The binder covers a face of the target built mostly from neighboring strands, with a few loop residues at its rim. Arginines give much of this face a positive charge, while aromatic and aliphatic side chains and glycines offer greasy or flat places between them. The target is a C2 domain-containing protein from Malpighiales, and the sequence used may be one domain of it. The binder is an 84-residue minibinder that lays an N-terminal loop and two helices against that face.

Every structure here was computed, and every change in binding reflects how favorably a structure prediction model judged the variant's interface; nothing was measured.

Target sequence: MDCELQRTIKKKRISKDKDYDIDLLVSIHDADGLDNPTRYPSIKARIYRVVFWVHPNDAYATDVVAGLPNPAWNIMKHIIKLDQSKNFRFLFVEVLRAGPPGFAPDPGTSTGMTLVGRVRIPLPKVSEQKGGRYGLVRLEGDGYRAEGHISVTLEMIKKEKKKMKEDHYV

Starting binder sequence: MSDFIIPKKELDEALESEDGDEFEQSVFDYLSLKEAGDEELVKEARKILKKQLKEYKKNKKKTKDKKEKKAYKVQIKILKRVLG

Structure prediction before any mutation:
């Protein structure tokens, strides 16, 4: 009796607040199939970082991780606060190859990073969680080829807006 | 395993429809699975592409915008090539 009533109450609890914040929780787990050794036998260091964002001015980066055999970052529930005044449709994800730790950057490279693959992942609906293995896209010459997968989990969280009286007036 | 490459100009054009993100994701998921050699997952991904081919043909007919119609045209062309 009480369990059924509680479930009914939960099903009927529909937020009507228009004044709410939306957070995206991003988990970056691992990748596979990067820099296929048959196709790229000359790659010296297989050390990878993920850069991801919803809004271009607010990008996030993981630490570098060795890809032997596959890199795993295991970032869990990183919070991105979504700006509701802007369009947000995708999480953009880039996988970059870094140089080995402790080596000086090559003289001709300002960053020492190579874009290995990218994907744009449609954001889940509000209050939804979505996990998946997403195919990466690699630009090579004048064409795109498949570049393995990256495993990502996304969760959209609706939060009641915090009342902050930060201004001093008035 | 064959090297399947989509020309940059074609992919950029294909992304201009309302379904461009779905198209890119599904195609590259399939191609990555083919490269990995997982025949069961390839089978499932192939079914998704066949369904999308039908839907994009329908959407091409319904779309009045020239740019979006051309994007569907390119998507259909690529899907046929990918599905072999």
């Amino acid at each position: 009796m009480d369990c059924e009533l509680q479930r009914t109450i939960k099903k009927k609890r529909i937020s009507k607040d228009k004044d709410y914040d939306i957070d995206l929780l991003v988990s970056i787990h691992d990748a596979d199939g990067l820099d296929n050794p048959t196709r790229y036998p000359s790659i010296k260091a297989r050390i990878y970082r993920v850069v991801f964002w919803v809004h271009p001015n607010d990008a996030y980066a993981t630490d570098v991780v060795a890809g032997l055999p596959n890199p795993a970052w295991n970032i869990m529930k990183h919070i991105i606060k979504l700006d509701q005044s802007k369009n947000f449709r995708f999480l953009f994800v880039e996988v970059l190859r870094a140089g080995p730790p402790g080596f000086a950057p090559d003289p001709g490279t300002s960053t020492g990073m190579t874009l290995v693959g990218r994907v744009r992942i449609p954001l889940p609906k509000v209050s939804e969680q979505k996990g998946g293995r997403y195919g990466l896209v690699r630009l090579e010459g004048d064409g795109y080829r498949a570049e393995g997968h990256i495993s990502v989990t996304l969760e959209m969280i609706k939060k009641e807006k915090k009342k902050m009286k930060e201004d001093h007036y008035v | 395993m064959s090297d399947f490459i989509i020309p940059k100009k074609e992919l950029d054009e294909a992304l201009e429809s309302e379904d461009g993100d779905e198209f890119e994701q599904s195609v590259f998921d399939y191609l990555s699975l083919k490269e990995a050699g997982d025949e069961e997952l390839v089978k499932e991904a192939r079914k998704i592409l066949k369904k999308q081919l039908k839907e994009y043909k329908k959407n091409k007919k319904k779309t009045k915008d020239k740019k979006e119609k051309k994007a569907y045209k390119v998507q259909i062309k690529i899907l046929k090539r990918v599905l072999g």

In the starting model, the binder's loop placed D3 in a salt bridge with the target's R39 and R145, and I5 against G143 and R145. On helix 1, K8 and L11 met the target's Y144. Helix 2 supplied the rest: D21 and E24 faced target arginines, F28 packed among V137, Y144, R145 and A146, and D29, S32, L33 and E35 continued the contact toward H149 and N36. Each mutant below was built on the template, meaning the best design so far, and compared with it.

The first mutant carried one swap on helix 2, D29N. Set against the template, it was predicted to be a stronger binder of the target, by a plain margin, and it became the new template. D29 had hydrogen-bonded to the backbone of the target's G135; N29 instead hydrogen-bonded to H149. The swap removed a negative charge but kept a polar side chain of similar size, which may suit a site where the partner is another polar side chain. Nearby, the binder's Q25 lost its packing on the target's Y134, a loss that evidently did not decide the result.

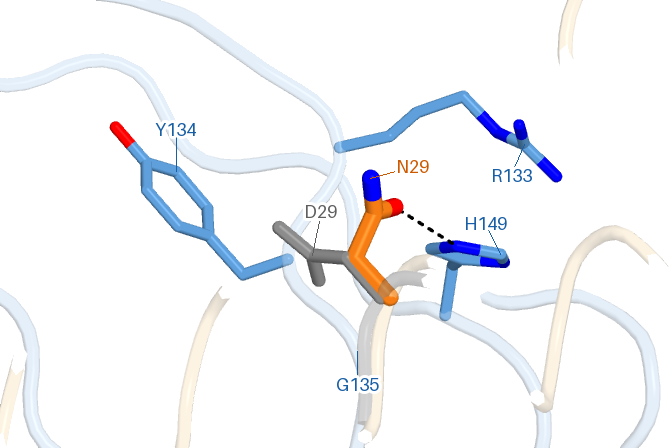
Close-up of D29N, with the old side chain in gray, the new one in orange and the target's R133, Y134, G135 and H149 in blue. Dashes in these pictures mark polar contacts in a single prediction; a bond that most other predictions lack is treated as absent in the text.

Next came I5Y, in the N-terminal loop. In this binder, the swap was predicted to reduce binding, plainly though not drastically, and the template stayed as it was. I5 had packed on the target's G143 and R145. Y5 kept both, added packing on D142, and hydrogen-bonded to the backbone of E140, D142 and G143. On contacts alone it should have gained, so they do not explain the loss. Perhaps the bulkier, more polar ring fitted less comfortably than compact isoleucine.

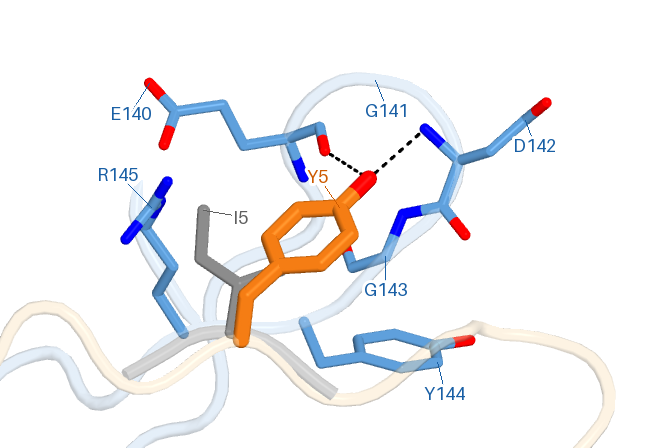
Close-up of I5Y beside the target's E140, G141, D142, G143, Y144 and R145.

The next mutant combined K8Y/E24G/L31M/E35I, one swap on helix 1 and three on helix 2. Its predicted effect was strongly unfavorable for binding, and none of the four was kept. In the template, K8 paired backbone to backbone with the target's D142 and packed on Y144, E24 formed a salt bridge with R118 and packed on V137, L31 made only slight contact with A146, and E35 bonded to N36 and R39. The model could not place the mutant reliably, so its new contacts cannot be read. Losing two acids opposite arginines is a plausible cause, but the swaps were never separated.

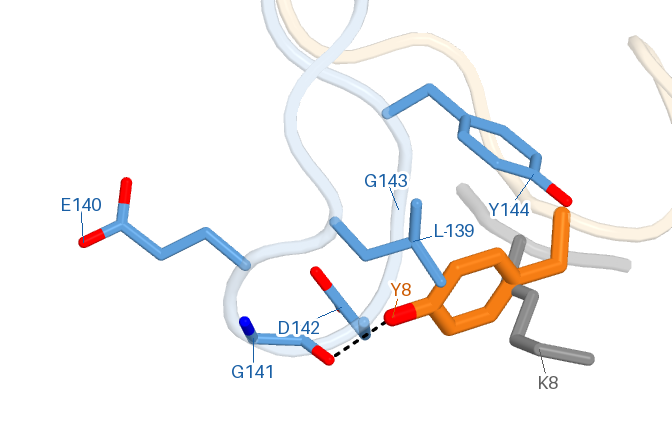
Close-up of K8Y beside the target's L139, E140, G141, D142, G143 and Y144.

Consider S2A/D21A/A36K/D38E, with changes in the N-terminal loop, at both ends of helix 2 and in the loop after it. Relative to the template, the binder's predicted affinity for the target was raised, again by a plain margin, and all four swaps were carried forward. S2 had made a backbone hydrogen bond to the target's R39, and A2 had no steady contact. D21 had packed on F90 and formed a salt bridge with R120; A21 kept only the packing. K36 gained a salt bridge with D32, although it also sat near the like-charged R133. Position 38 touched nothing steadily before or after. The new charge pair at K36 is the clearest gain, but the credit belongs to the group.

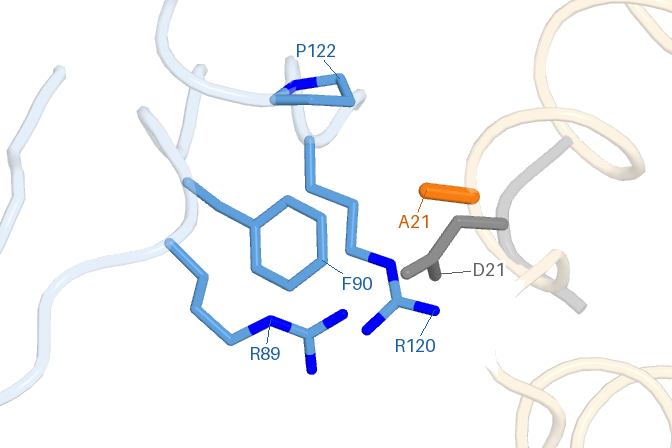
Close-up of D21A beside the target's R89, F90, R120 and P122.

L11I changed one greasy residue on helix 1 for another. In the computed comparison, this swap was predicted to weaken binding, by a plain margin, and the template was retained. Both L11 and I11 packed on the target's Y144, and the binder's A21 even gained packing on R120. The listed contacts therefore do not account for the drop. Leucine and isoleucine match in size but branch differently, so shape may matter here.

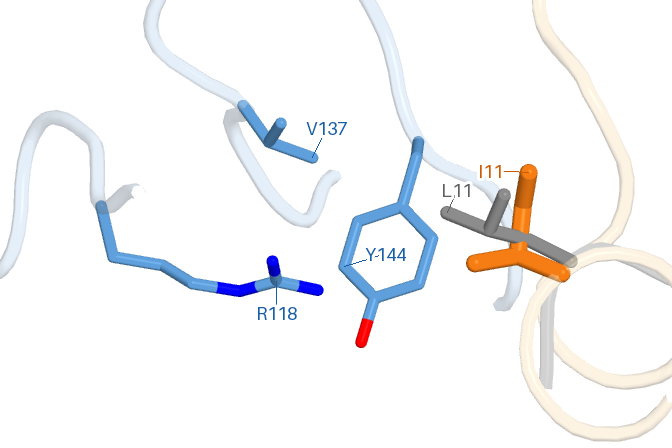
Close-up of L11I beside the target's R118, V137 and Y144.

The L15F/E35D mutant paired a larger aromatic on helix 1 with a shorter acid on helix 2. Set against the template, it was predicted to be an equivalent binder of the target, and neither swap was adopted. L15 had made only slight contact with the target's R120, whereas F15 packed on F90 and R120. E35 had hydrogen-bonded to N36 and formed a salt bridge with R39; D35 kept only the salt bridge. The binder's A21 and F28 also gained packing, on P122 and G135. A gain at one site may have offset a loss at the other, though the pair cannot show this.

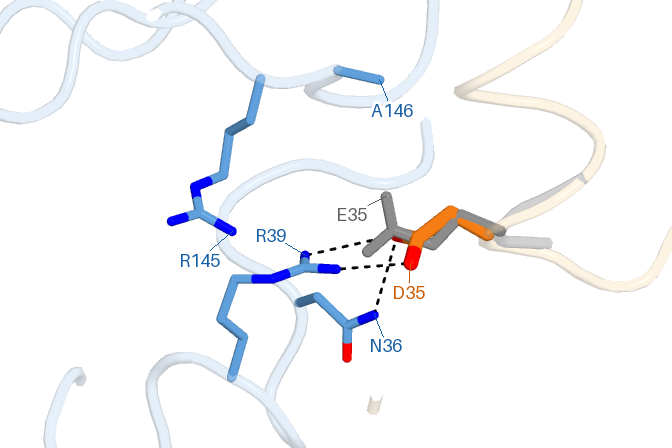
Close-up of E35D beside the target's N36, R39, R145 and A146.

E24R reversed a charge in the middle of helix 2. In this binder, the swap was predicted to reduce binding by a large margin, so E24 stayed. E24 had formed salt bridges with the target's R118 and R120 while packing on V137. R24 still packed on V137 but now set its positive charge close to the same two arginines. Repulsion in place of attraction is the likely reason. The binder's Q25 also lost its hydrogen bond to the backbone of R120.

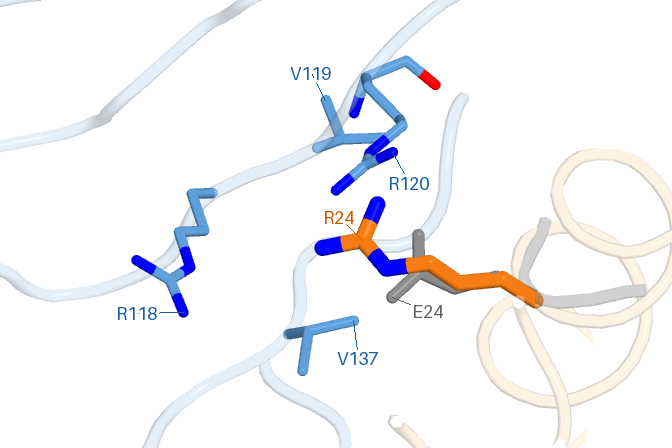
Close-up of E24R beside the target's R118, V119, R120 and V137.

Another mutant joined L11Y/E24K/Q25N/K36E across helices 1 and 2. Its predicted effect was strongly unfavorable for binding, and the template did not change. L11 had packed on the target's Y144, E24 had held R118 and R120, Q25 had bonded to the backbone of R120 and packed on Y134, and K36 had paired with D32. With no reliable placement for the mutant, what replaced these contacts is unknown. K24 would bring positive charge toward arginines and E36 negative charge toward an aspartate, so charge may well have contributed, but the group cannot assign blame.

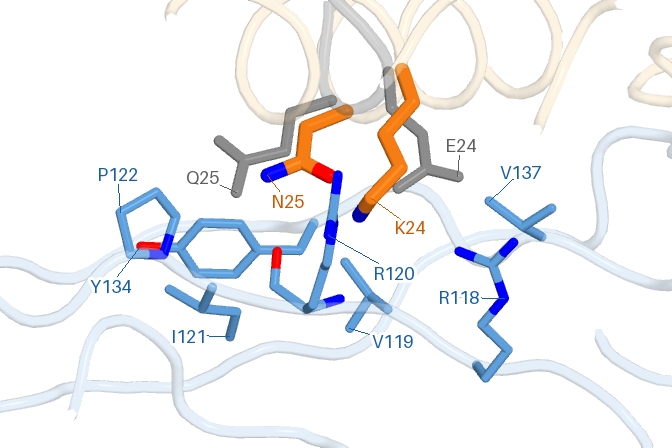
Close-up of Q25N and E24K, with the variant laid onto the earlier design's pose, beside the target's R118, V119, R120, I121, P122, Y134 and V137.

I5T/L15W/N29S/E38Y spread its swaps over both loops and both contacting helices. Relative to the template, the binder's predicted affinity for the target was lowered by a large margin, and all four were dropped. T5 made only slight contact with the target's Y144 and R145, where I5 had packed on G143 and R145. W15 gained packing on F90 and R120. S29 kept the hydrogen bond to H149 and added one from its own backbone, while position 38 remained without steady contact. The thinner, more polar side chain at position 5 is the visible loss, and perhaps part of the cause.

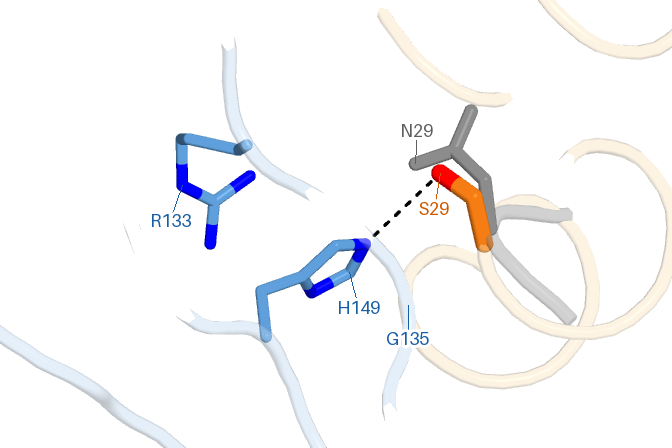
Close-up of N29S beside the target's R133, G135 and H149.

The F4I/L11I mutant changed a loop residue and a helix 1 residue. In the computed comparison, it was predicted to weaken binding, by a plain margin, and the template held. I4 touched the target's Y144 and R145 as slightly as F4 had, and I11 packed on Y144 just as L11 had. The contacts again give no reason. L11I had shown a similar loss alone, so it may account for this one, with the part played by F4I unresolved.

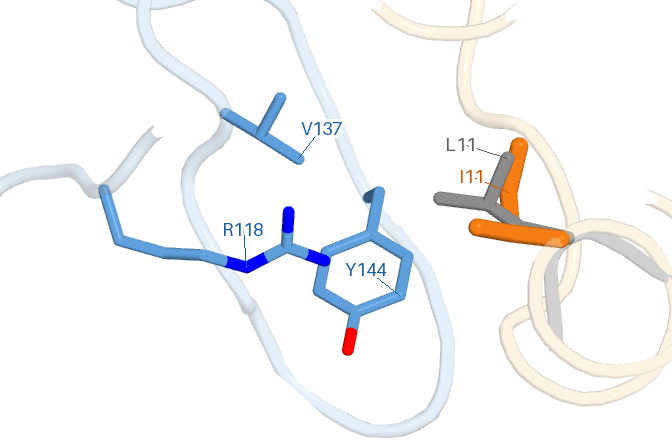
Close-up of L11I, here combined with F4I, beside the target's R118, V137 and Y144.

D3E/F4W/L15M/E24I altered two loop residues and one on each contacting helix. Set against the template, this mutant was predicted to be a far weaker binder of the target, and nothing was carried forward. D3 had formed a salt bridge with the target's R39, but the longer E3 found no steady partner. I24 lost the salt bridges with R118 and R120 and only brushed V137. W4 and M15 made slight contacts, much like the residues they replaced. Two lost charge pairs offer a reasonable explanation, though not a separated one.

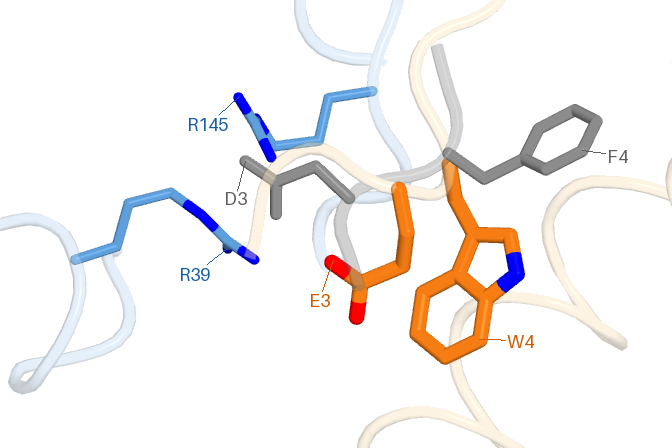
Close-up of D3E and F4W beside the target's R39 and R145.

N29D/N59K returned an aspartate to helix 2 and placed a lysine on helix 3. In this binder, the pair was predicted not to alter binding appreciably, and the template kept both asparagines. D29 hydrogen-bonded to the target's H149 as N29 had, and position 59 had no steady contact in either form. The retained hydrogen bond fits the small effect. It also tempers the earlier lesson: asparagine's advantage over aspartate at position 29 was not evident in this newer background, at least with N59K present.

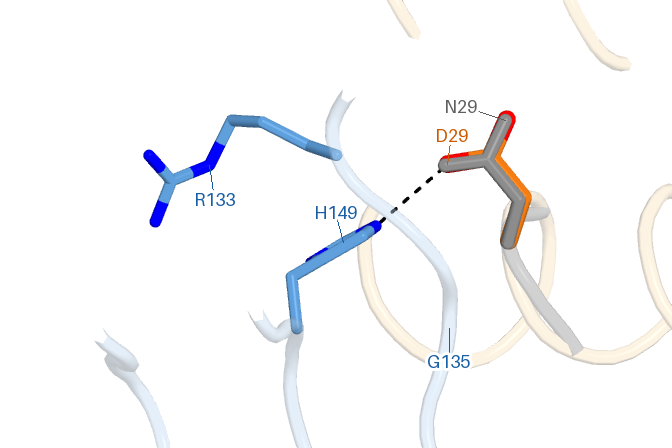
Close-up of N29D beside the target's R133, G135 and H149.

A21I enlarged a small residue near the start of helix 2. The predicted effect was unfavorable for binding, by a plain margin, and A21 was retained. A21 had packed on the target's F90; I21 packed on F90 and R120, and the binder's S32 gained packing on H149. Against this, the binder's Q25 lost its hydrogen bond to the backbone of R120. Added bulk at position 21 may have disturbed that neighbor, making the extra greasy contact a poor trade.

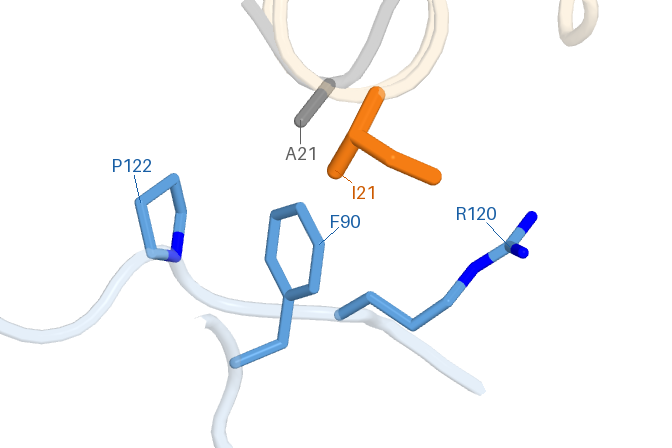
Close-up of A21I beside the target's F90, R120 and P122.

Consider D3L/L31Y/S32A/K36L, one loop swap and three on helix 2. Relative to the template, the binder's predicted affinity for the target was lowered by a large margin, and the group was rejected. L3 and L36 replaced charged residues that had paired with the target's R39 and D32, and each kept only slight contacts. A32 lost a hydrogen bond to the backbone of G148 but packed on G148 and H149. Y31 brushed A146 as L31 had. The loss of two charge pairs is the likeliest reason, but the group leaves each swap's share unknown.

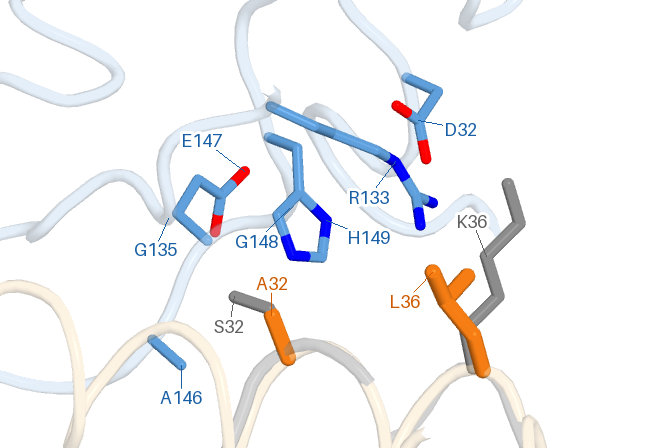
Close-up of S32A and K36L beside the target's D32, R133, G135, A146, E147, G148 and H149.

Q25N/S32A trimmed two polar residues on helix 2. In the computed comparison, the pair was predicted to strengthen binding, by a plain margin, and became the new template. N25 kept the hydrogen bond to the backbone of the target's R120 but gave up packing on Y134. A32 kept its packing on G148 but lost the hydrogen bond to that residue's backbone. The binder's A21 and F28 gained packing on P122 and G135, yet the same gains had accompanied no improvement in L15F/E35D. Smaller side chains may have allowed a better overall fit, but the contacts do not prove it, and the two swaps share the credit.

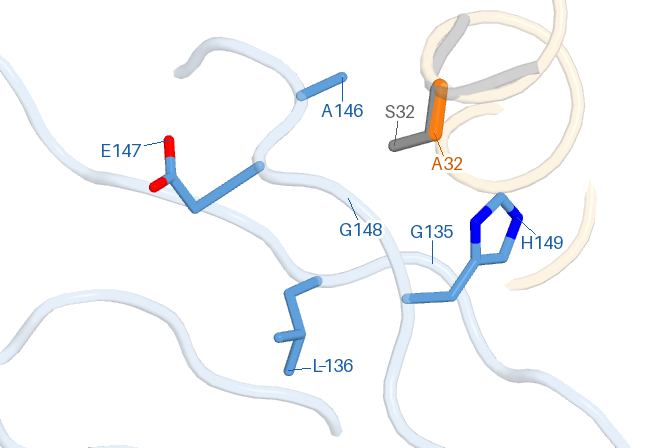
Close-up of S32A beside the target's G135, L136, A146, E147, G148 and H149.

L15A cut a greasy side chain on helix 1 down to a methyl group. Set against the template, this mutant was predicted to be an equivalent binder of the target, and L15 was kept. L15 had only brushed the target's R118 and R120, while A15 made a backbone hydrogen bond to R120. With so little contact to lose, the small effect is unsurprising.

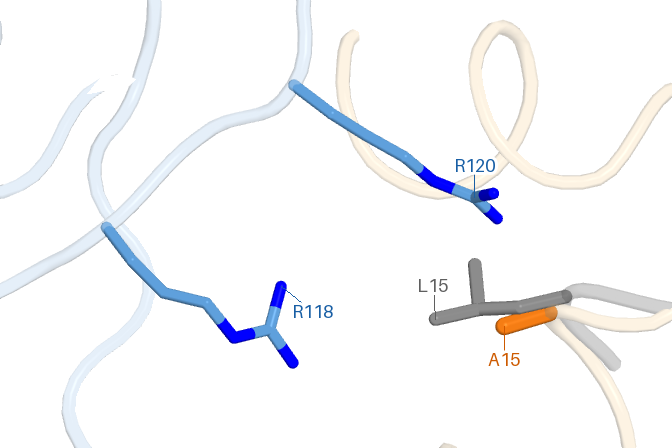
Close-up of L15A beside the target's R118 and R120.

The best design overall was therefore the Q25N/S32A mutant, which also carried D29N and S2A/D21A/A36K/D38E from earlier rounds. It was predicted to bind far better than the starting design, with a confidently modelled interface.

Final binder sequence: MADFIIPKKELDEALESEDGAEFENSVFNYLALKEKGEEELVKEARKILKKQLKEYKKNKKKTKDKKEKKAYKVQIKILKRVLG

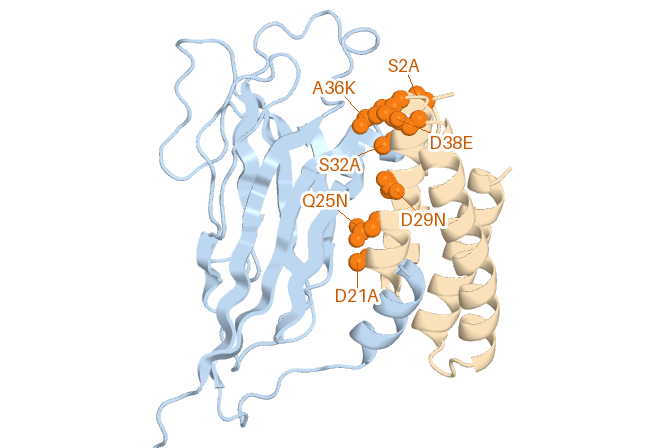
The whole final complex, with the target in pale blue, the binder in pale orange and the side chains that differ from the start shown as orange spheres.

What, then, does this target want from a binder? The predictions favor acids opposite its arginines. E24 is the firmest case: arginine there was sharply unfavorable by itself, and glycine, lysine and isoleucine appeared only in groups that fared badly. D3, facing R39 and R145, and E35, facing R39 and N36, look useful too, though their replacements were never tested alone. Near the target's D32 the preference appears to turn to a positive charge, as with K36; again, the evidence comes from groups.

Greasy contacts need the right shape as well as the right character. Around Y144, L11 was favored over isoleucine, and I5 over tyrosine near G143 and R145. F28, never changed, packed broadly across the middle of the face. Position 21 favored small alanine over isoleucine, while position 15 tolerated alanine and, alongside E35D, phenylalanine.

Among the polar positions, a compact side chain able to reach H149 suits position 29, where asparagine first beat aspartate but later, with N59K present, merely matched it. N25 and A32 were favored as a pair; their separate values remain open. What to avoid, on these predictions, is positive charge beside R118 and R120, the loss of paired charges at the rim, and the assumption that a larger side chain or a longer list of contacts means a better binder.